The target is an ABC transporter from Bacillales, possibly just one domain of it, and the binder is a 77-residue minibinder.

Target sequence: MITIEHLNKTYRKGVKALTDISLQLDTGMTGLLGPNGAGKTTLMRILSTLLAPTSGKITVNGIPLERPEEVRRLIGYLPQHFHIYPQLTGRDYLDYVAVMKGITDRMARQREIARLLETVNLQDKADMKVRTYSGGMKQRIGIAQALLGSPDVLVVDEPTSGLDPQERVRFRNVLTRFSINRTVLLSTHIVADIESNCRHIA

Starting binder: MKIEIDEEDAEELVKELARELKKKHDLEISPEAFFYGYGVDLDDFGFVLVEIRGYYLPVPKKARKLVEKILEEWKNR

In silico complex, binder last:
């Protein structure tokens, strides 16, 4: 559960990205629908502890954002644009993300990674170097990394961009199942992705 | 390795690191390449961790000296 009280974000040049945002995000999937530049990415980066707010209070499962290492243990984040070192395989990438998330037992990492690769339908390509991945394959591995460690909160920015219709449905189903006892915040331009929960921040 | 700086200076530092890593080592990074995590050793993957304001950037070992130089220059500002 995420609680946001009077959140403001103003960048150095005086650009007000967020003005007095208050809301509560419970378990289930919440969608943000709106144009680029409406503050969605700023909000998601703040919730992921990548940016500090100018003012306001935010808690994640009762833990304030002023304790970012504790909050980060609870959050999986898929940004709209991300880079993976191209010399890594998809499996190697997931393995080192799992180590960084504190999954130190090698057998537990291998099982979790295998399960996630199957969930995103990338198991047959996992040992290819990321430099050979299509945009859709990079998106799949990005979704897999965000789910590593079964976070309590998932923040996802445009996760179905670049996917064909069948892959879009598959990942929507993955996110819906993940959201049963967890909080999922989803940014999208696709109405079908958010028809059960719709929130617009412009 | 670690540096303490404010948020906007951290963004500028990350941009400089991205430029120099691309220029000197053909490595691409973005702000989203930083991972939050625990201070575990990534030596088995050939990386060292750069900590900036509690965020961790895994950098290939071959780029270690370049990153150390840039961080030292920023510490002296």
């Amino acid at each position: 559960m995420i609680t946001i009280e009077h959140l403001n974000k103003t960048y150095r040049k005086g650009v007000k990205a967020l003005t007095d945002i208050s809301l509560q995000l419970d378990t289930g999937m919440t969608g943000l629908l709106g144009p680029n530049g409406a503050g969605k990415t700023t909000l998601m980066r703040i919730l992921s502890t990548l940016l500090a707010p100018t003012s306001g209070k935010i808690t994640v499962n009762g833990i304030p954002l002023e304790r970012p290492e504790e909050v980060r243990r609870l959050i999986g984040y898929l940004p709209q644009h991300f880079h993976i070192y191209p010399q890594l395989t998809g499996r190697d990438y997931l393995d080192y993300v799992a180590v960084m998330k504190g999954i130190t037992d090698r057998m537990a990492r291998q099982r979790e990674i295998a399960r996630l690769l199957e969930t995103v339908n990338l198991q047959d390509k996992a040992d290819m170097k990321v430099r050979t991945y299509s945009g859709g394959m990079k998106q799949r591995i990005g979704i897999a990394q965000a789910l590593l460690g079964s976070p309590d909160v998932l923040v996802v920015d445009e996760p179905t961009s670049g996917l064909d219709p069948q892959e879009r449905v598959r990942f929507r189903n993955v996110l819906t199942r993940f959201s049963i006892n967890r909080t999922v915040l989803l940014s999208t331009h696709i109405v079908a992705d958010i028809e059960s929960n719709c929130r617009h921040i412009a | 390795m670690k540096i303490e700086i404010d948020e906007e200076d951290a963004e500028e530092l990350v941009k400089e690191l991205a430029r120099e890593l691309k220029k000197k080592h053909d490595l691409e990074i973005s702000p989203e390449a930083f991972f939050y995590g625990y201070g575990v050793d990534l030596d088995d993957f050939g990386f060292v961790l750069v900590e900036i304001r509690g965020y961790y950037l895994p950098v290939p070992k071959k780029a270690r000296k370049l990153v150390e130089k840039i961080l030292e220059e920023w510490k002296n500002r």

The site spans helices, loops and short stretches of strand on the target, including Lys9 to Lys13, Thr49 to Ala52, and much of Tyr77 to Gly102. Every structure and binding effect described here is a computed prediction, not a measurement. Each variant adds one mutation to the current lead, the best design so far, and is compared with it.

Q: The starting binder has no reliably modelled pose, so the contacts of its strand residue Phe47 are unknown. With Phe47 to Leu, is the binder predicted to become less sticky?

A: No, stickier, and this variant becomes the current lead. Leu47 rests against the target's Tyr85 and Tyr96. A smaller, more flexible hydrophobic side chain may fit these rings better.

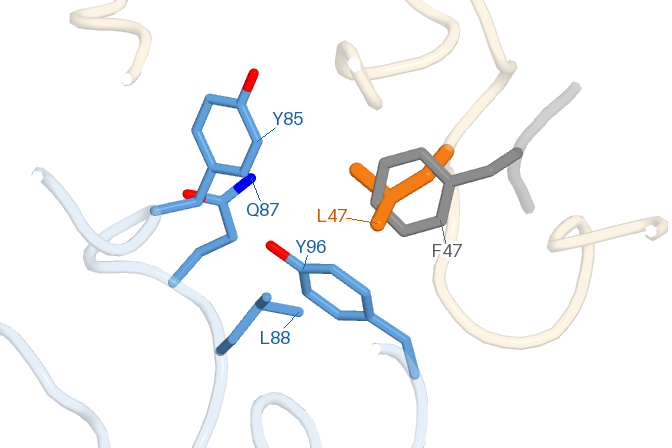
Phe47 to Leu near the target's Tyr85, Gln87, Leu88 and Tyr96, with the old side chain gray, the new one orange and target residues blue. In every panel, a dashed line is a polar contact in that particular model; the text counts only contacts that most of the models share.

Q: The binder's loop residue Glu32 forms a salt bridge with the target's Arg45. Would Glu32 to Pro disrupt binding in the model?

A: No, predicted binding looks undisturbed, and the lead stays. Pro32 makes no lasting contact, while the binder's Tyr36 picks up the target's Arg73. The salt bridge seems dispensable.

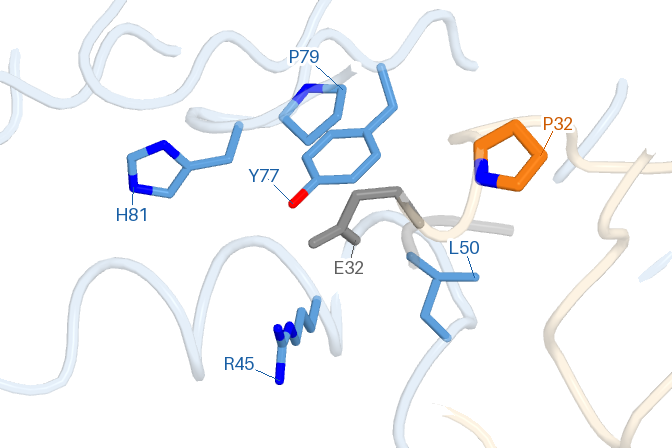
Glu32 to Pro, with the target's Arg45, Leu50, Tyr77, Pro79 and His81.

Q: Does Glu32 to Arg, reversing the charge that pairs with the target's Arg45, reduce the predicted affinity?

A: Yes, it does. Arg32 only grazes the target's Tyr77 and Tyr93. Since proline lost the salt bridge harmlessly, the likelier problem is a long, positive side chain near the target's arginine.

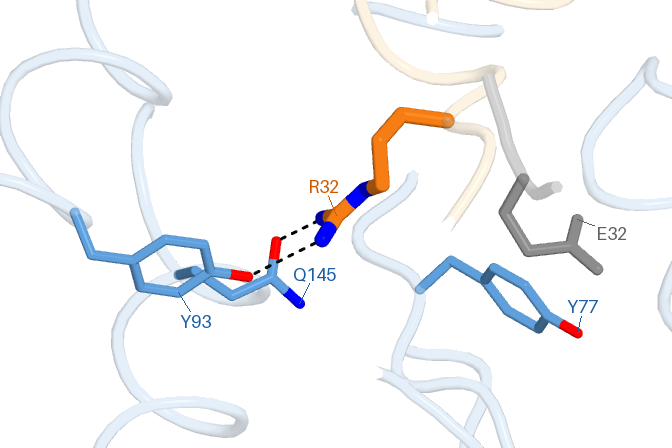
Glu32 to Arg, with the old binder laid onto the new pose beside the target's Tyr77, Tyr93 and Gln145.

Q: Ile29, in a binder loop, leans on the target's Tyr85. What would you expect Ile29 to Val to do to binding strength?

A: Probably nothing, the prediction says, so the lead is unchanged. Val29 still reaches Tyr85, suggesting that isoleucine's extra carbon adds little.

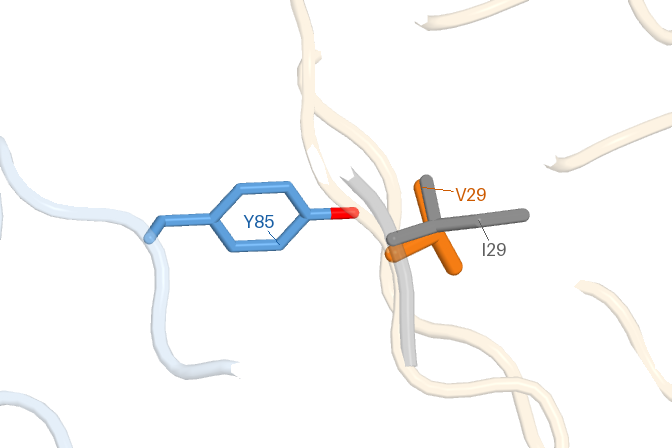
Ile29 to Val beside the target's Tyr85.

Q: The binder's loop residue Phe45 lies against Asp95 and Tyr96 on a target helix. In which direction does Phe45 to Tyr push predicted binding?

A: Upward, making this the current lead. Tyr45 keeps the packing and adds a hydrogen bond to Asp95, whose carboxylate is a natural partner for the new hydroxyl. That bond probably helps, as may a new contact between the binder's Leu42 and the target's Tyr96.

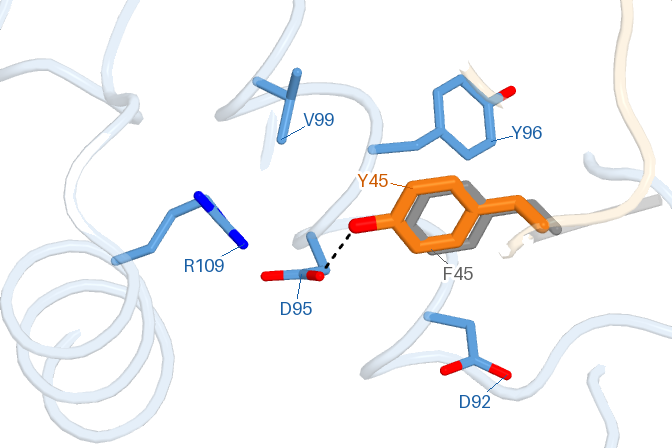
Phe45 to Tyr, with the target's Asp92, Asp95, Tyr96, Val99 and Arg109.

Q: Asp6, in a binder loop, makes a salt bridge with the target's Arg12. With Asp6 to Gln, does the modelled binder become less sticky?

A: No, about equally sticky, and the lead stands. Gln6 finds no stable partner, but the binder's Phe34 gains packing on the target's Tyr93, Val97 and Met100. Either the salt bridge matters little or that packing offsets its loss.

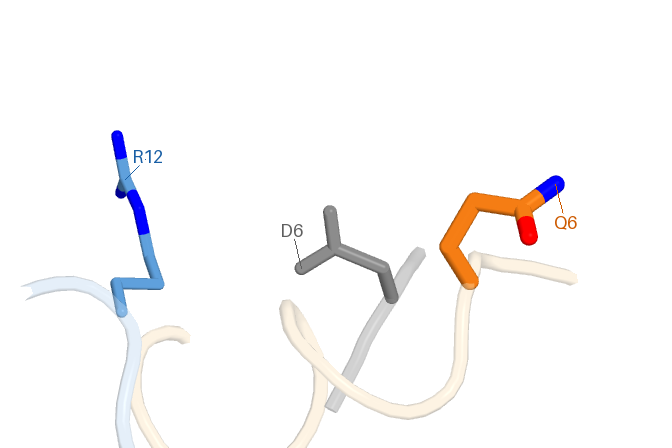
Asp6 to Gln near the target's Arg12.

Q: The binder's loop residue Leu42 nestles against the target's Tyr96, Val99 and Met100. Would Leu42 to Ile be predicted to disrupt binding?

A: Yes, severely. Ile42 hardly reaches those residues, and the binder's Tyr38 loses its hydrogen bond to the target's Arg73. Isoleucine is as large as leucine but branches closer to the backbone, so this hydrophobic patch appears to select for shape.

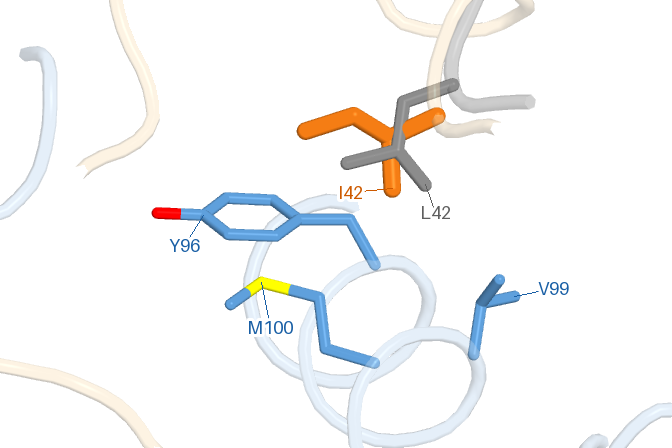
Leu42 to Ile, with the target's Tyr96, Val99 and Met100.

Q: Glu7, in the binder's first helix, forms a salt bridge with the target's Lys9, touches Leu51 and hydrogen-bonds to the Ala52 backbone. Does Glu7 to Trp reduce the computed affinity?

A: Yes, it reduces it. Trp7 lies against the target's Leu50, Leu51 and Ala52, but the salt bridge and hydrogen bond are gone. Added hydrophobic contact apparently cannot replace them.

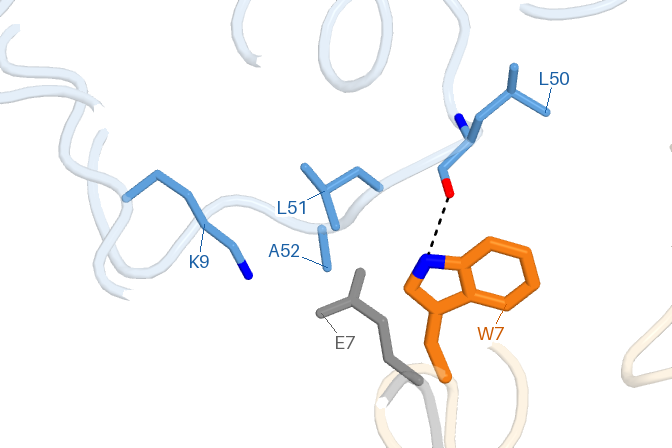
Glu7 to Trp, with the target's Lys9, Leu50, Leu51 and Ala52.

Q: Phe35, in a binder loop, sits on the target's Val97 and Met100. What effect, if any, would you expect from Phe35 to Val?

A: Probably none: predicted binding is about level, and the lead is kept. Val35 holds no consistent contact, while the binder's Tyr36 gains the target's Ile75. The neighbouring ring may compensate in this design.

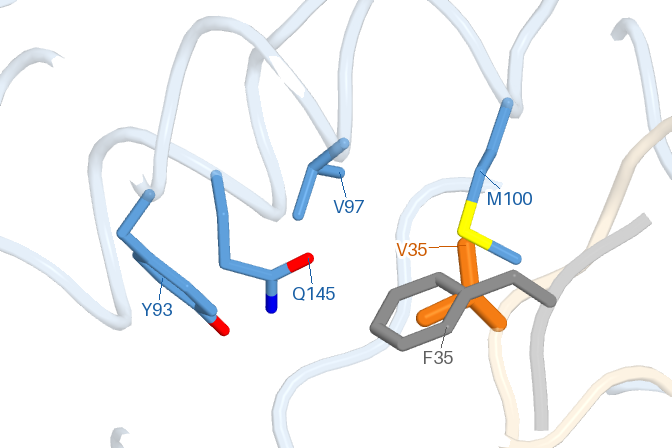
Phe35 to Val, with the target's Tyr93, Val97, Met100 and Gln145.

Q: The binder's Tyr45 hydrogen-bonds to the target's Asp95 and packs against it and Tyr96. Which way does Tyr45 to Asp move predicted binding?

A: Steeply downward, and the complex can no longer be modelled with confidence. Aspartate removes the ring that phenylalanine and tyrosine share, and would put a negative charge near the target's Asp92 and Asp95. Both changes plausibly hurt.

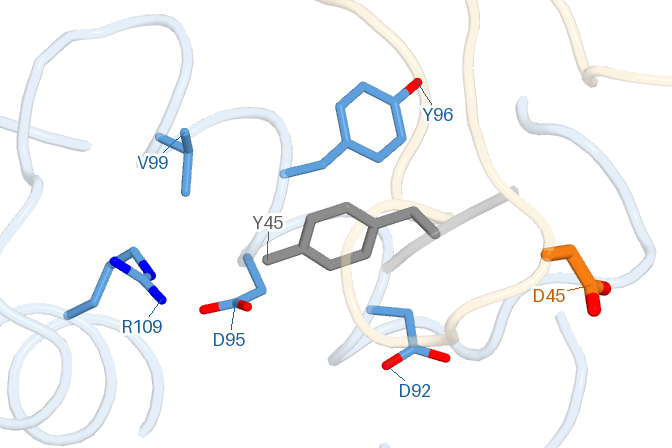
Tyr45 to Asp, with the variant laid onto the earlier design's pose beside the target's Asp92, Asp95, Tyr96, Val99 and Arg109.

Q: The binder's loop residue Ala33 just brushes the target's Pro79. With Ala33 to Ser, is the binder expected to become less sticky?

A: No, it is predicted to be about as sticky, leaving the lead in place. Ser33 has no regular partner, perhaps because it is too short to reach one.

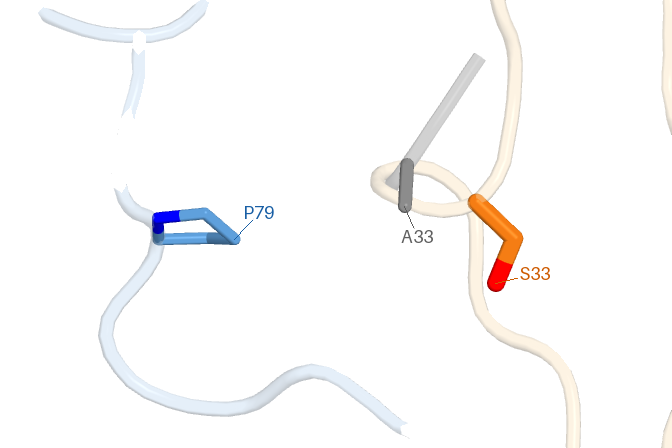
Ala33 to Ser near the target's Pro79.

Q: Would Asp6 to Trp, replacing the binder's salt bridge to the target's Arg12, disrupt modelled binding?

A: Yes, predicted binding weakens. Trp6 packs against Arg12 without pairing with its charge. Glutamine also gave up the salt bridge and was tolerated, so the bulky ring is the more likely cause.

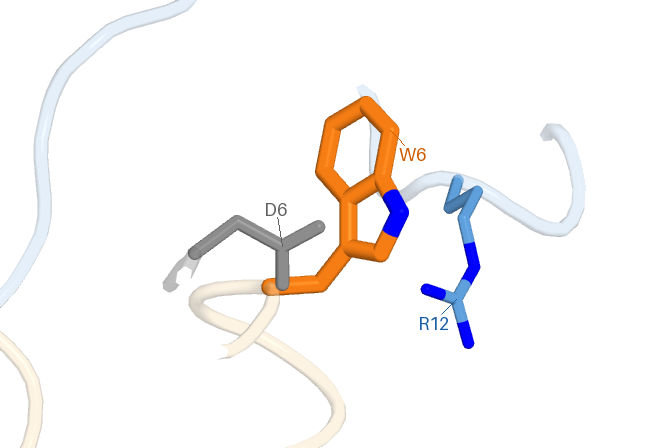
Asp6 to Trp beside the target's Arg12.

Q: The binder's Ala33 has only its faint contact with the target's Pro79. Does Ala33 to Gln reduce the predicted affinity?

A: No, it raises it, and the variant becomes the current lead. Gln33 packs against the target's Pro79 and Phe82 and hydrogen-bonds to Tyr93 and the His83 backbone. Its length probably lets the amide reach partners that serine cannot.

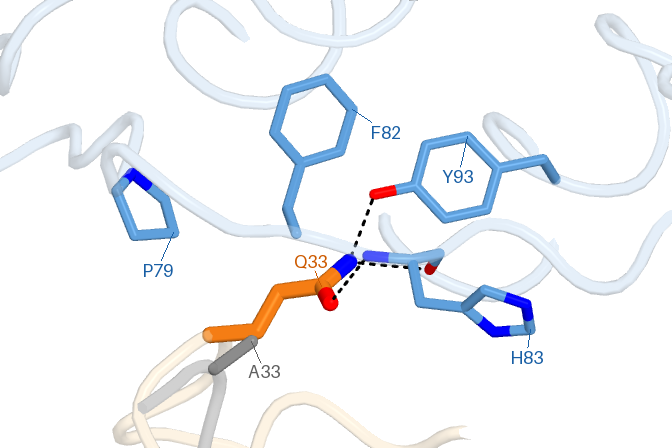
Ala33 to Gln, with the target's Pro79, Phe82, His83 and Tyr93.

Q: In this lead, the binder's Phe35 lies against the target's Ser48, Arg72, Ile75 and Tyr77. What would you expect Phe35 to Thr to do?

A: Probably weaken binding, according to the model. Thr35 touches only the target's Met100, and the binder's Gln33 loses its hold on the target's Pro79, Phe82 and Tyr93. Valine was tolerated before Gln33 arrived, so the ring may matter more in the present loop, though threonine's polarity could also contribute.

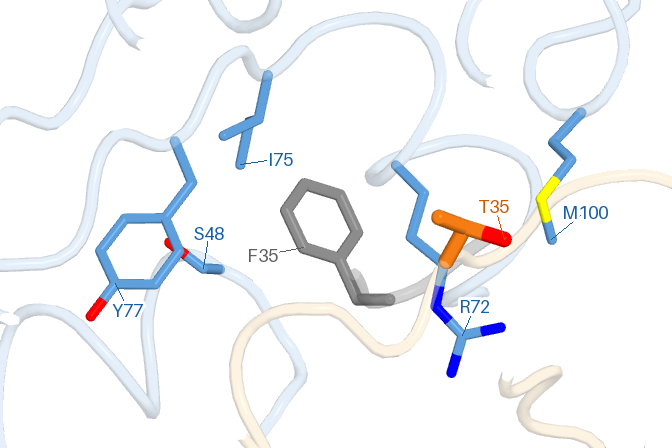
Phe35 to Thr, with the target's Ser48, Arg72, Ile75, Tyr77 and Met100.

Q: Val59, on a binder strand, makes only glancing contact with the target's Tyr85. In which direction does Val59 to Ile push computed binding?

A: Upward, and this is now the current lead. Ile59 still scarcely meets Tyr85, so its own contacts do not explain the gain. The pose shifts: the binder's Glu28 gains a hydrogen bond to the target's His83, and its Glu32 leaves the target's Arg45 and Leu50 for Pro79 and Phe82. The benefit may be indirect.

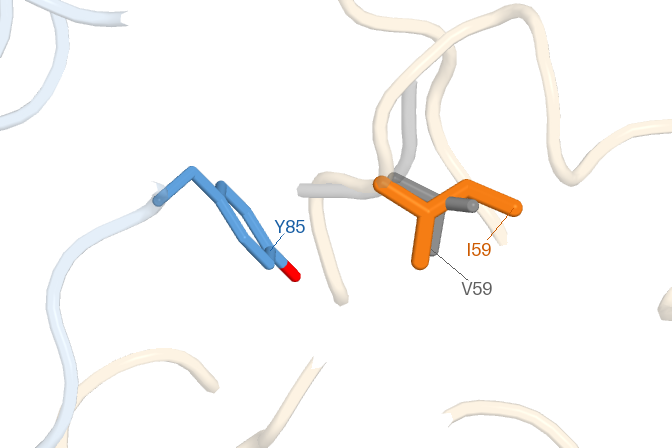
Val59 to Ile near the target's Tyr85.

Q: The binder's Phe35 now rests on the target's Val97 and Met100 again. With Phe35 to Ile, is the binder predicted to become less sticky?

A: Yes, less sticky. Ile35 contacts the target's Ile75 and Tyr77 instead, and the binder's Glu28 and Glu32 let go of the target's His83 and Phe82, respectively. Isoleucine is nonpolar yet also falls short, which suggests that the ring helps position this loop in the leads carrying Gln33.

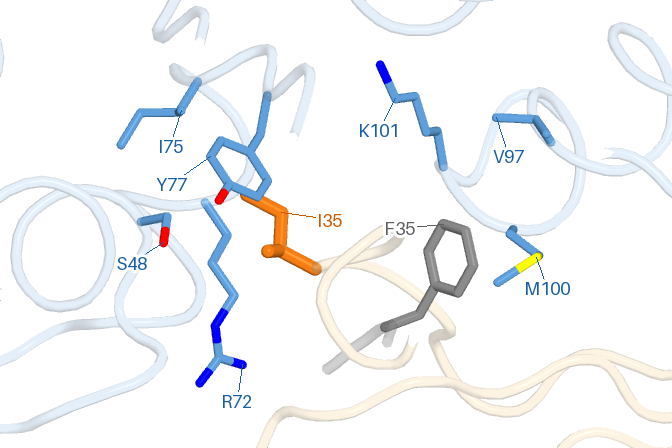
Phe35 to Ile, with the target's Ser48, Arg72, Ile75, Tyr77, Val97, Met100 and Lys101.

Q: The binder's Glu7 still engages the target's Lys9, Leu51 and Ala52 backbone. Would Glu7 to Ser disrupt binding in the prediction?

A: Yes, modelled binding suffers. Ser7 keeps the Leu51 contact and the Ala52 hydrogen bond but loses the salt bridge, and the binder's Glu8 pairs with Lys9 instead. Both serine and tryptophan fare worse than glutamate, pointing to a need for negative charge at position 7 itself.

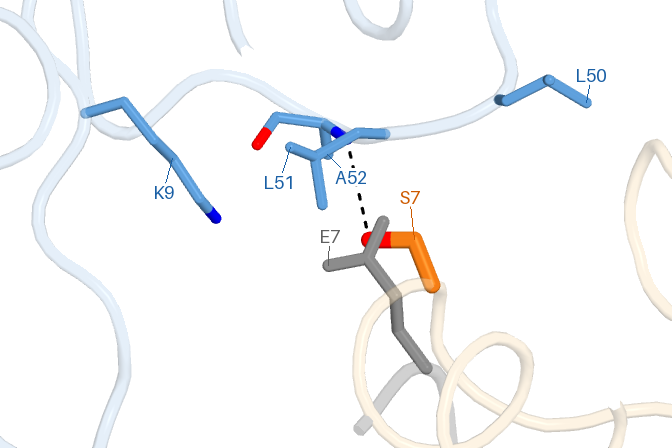
Glu7 to Ser, with the target's Lys9, Leu50, Leu51 and Ala52.

Q: Pro60, on a binder strand, packs against the target's Tyr85. Does Pro60 to Tyr reduce the predicted affinity?

A: Yes, greatly. Tyr60 touches Tyr85 and also the target's Gln87, but the binder's Glu28, Glu32 and Tyr55 lose contacts with the target's His83, Phe82 and Leu50, respectively. Swapping a compact, rigid proline for a large ring may unseat the binder more widely.

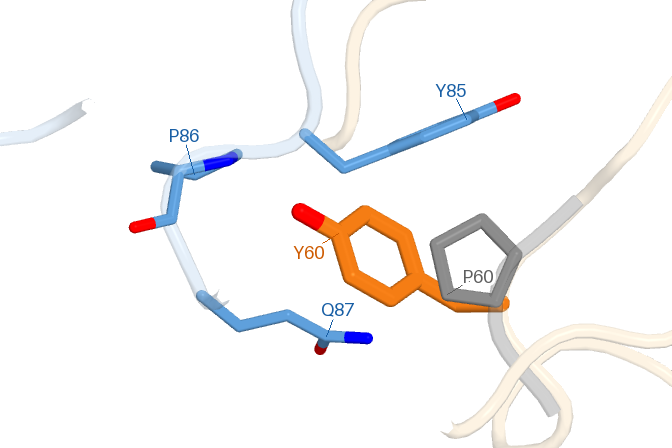
Pro60 to Tyr, with the target's Tyr85, Pro86 and Gln87.

The best design overall carries Phe47 to Leu, Phe45 to Tyr, Ala33 to Gln and Val59 to Ile. It is predicted to bind far better than the starting binder, with a confidently modelled interface.

Final binder: MKIEIDEEDAEELVKELARELKKKHDLEISPEQFFYGYGVDLDDYGLVLVEIRGYYLPIPKKARKLVEKILEEWKNR

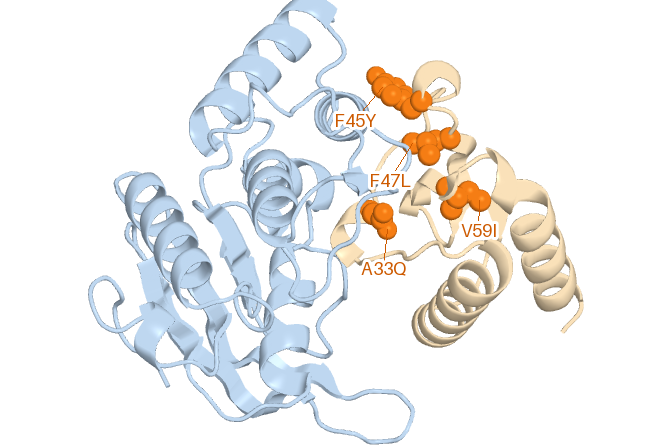
The whole final complex, with the target pale blue, the binder pale orange and side chains that differ from the start shown as orange spheres.

The predictions favor a closely fitted hydrophobic core against the target's Tyr85, Tyr96 and Met100. On the binder, that means leucine at 42 and 47, proline at 60, and tyrosine at 45, whose ring packs while its hydroxyl reaches the target's Asp95. Phenylalanine at 35, against the target's Val97 and Met100, is preferred in the later designs, and isoleucine at 59 seems to help through the overall pose.

Around this core, the predictions favor glutamate at binder position 7, facing the target's Lys9, and glutamine at 33, which retains its hydrogen bond to the target's His83 backbone in the final design. The salt bridges from binder positions 6 and 32 look less important, although neither position accepts every replacement.

The changes most strongly disfavored in the binder are isoleucine at 42, aspartate at 45 and tyrosine at 60. The predictions also argue against tryptophan at 6, tryptophan or serine at 7, arginine at 32, and threonine or isoleucine at 35. On this target, matching shape and charge appears to count for more than adding bulk.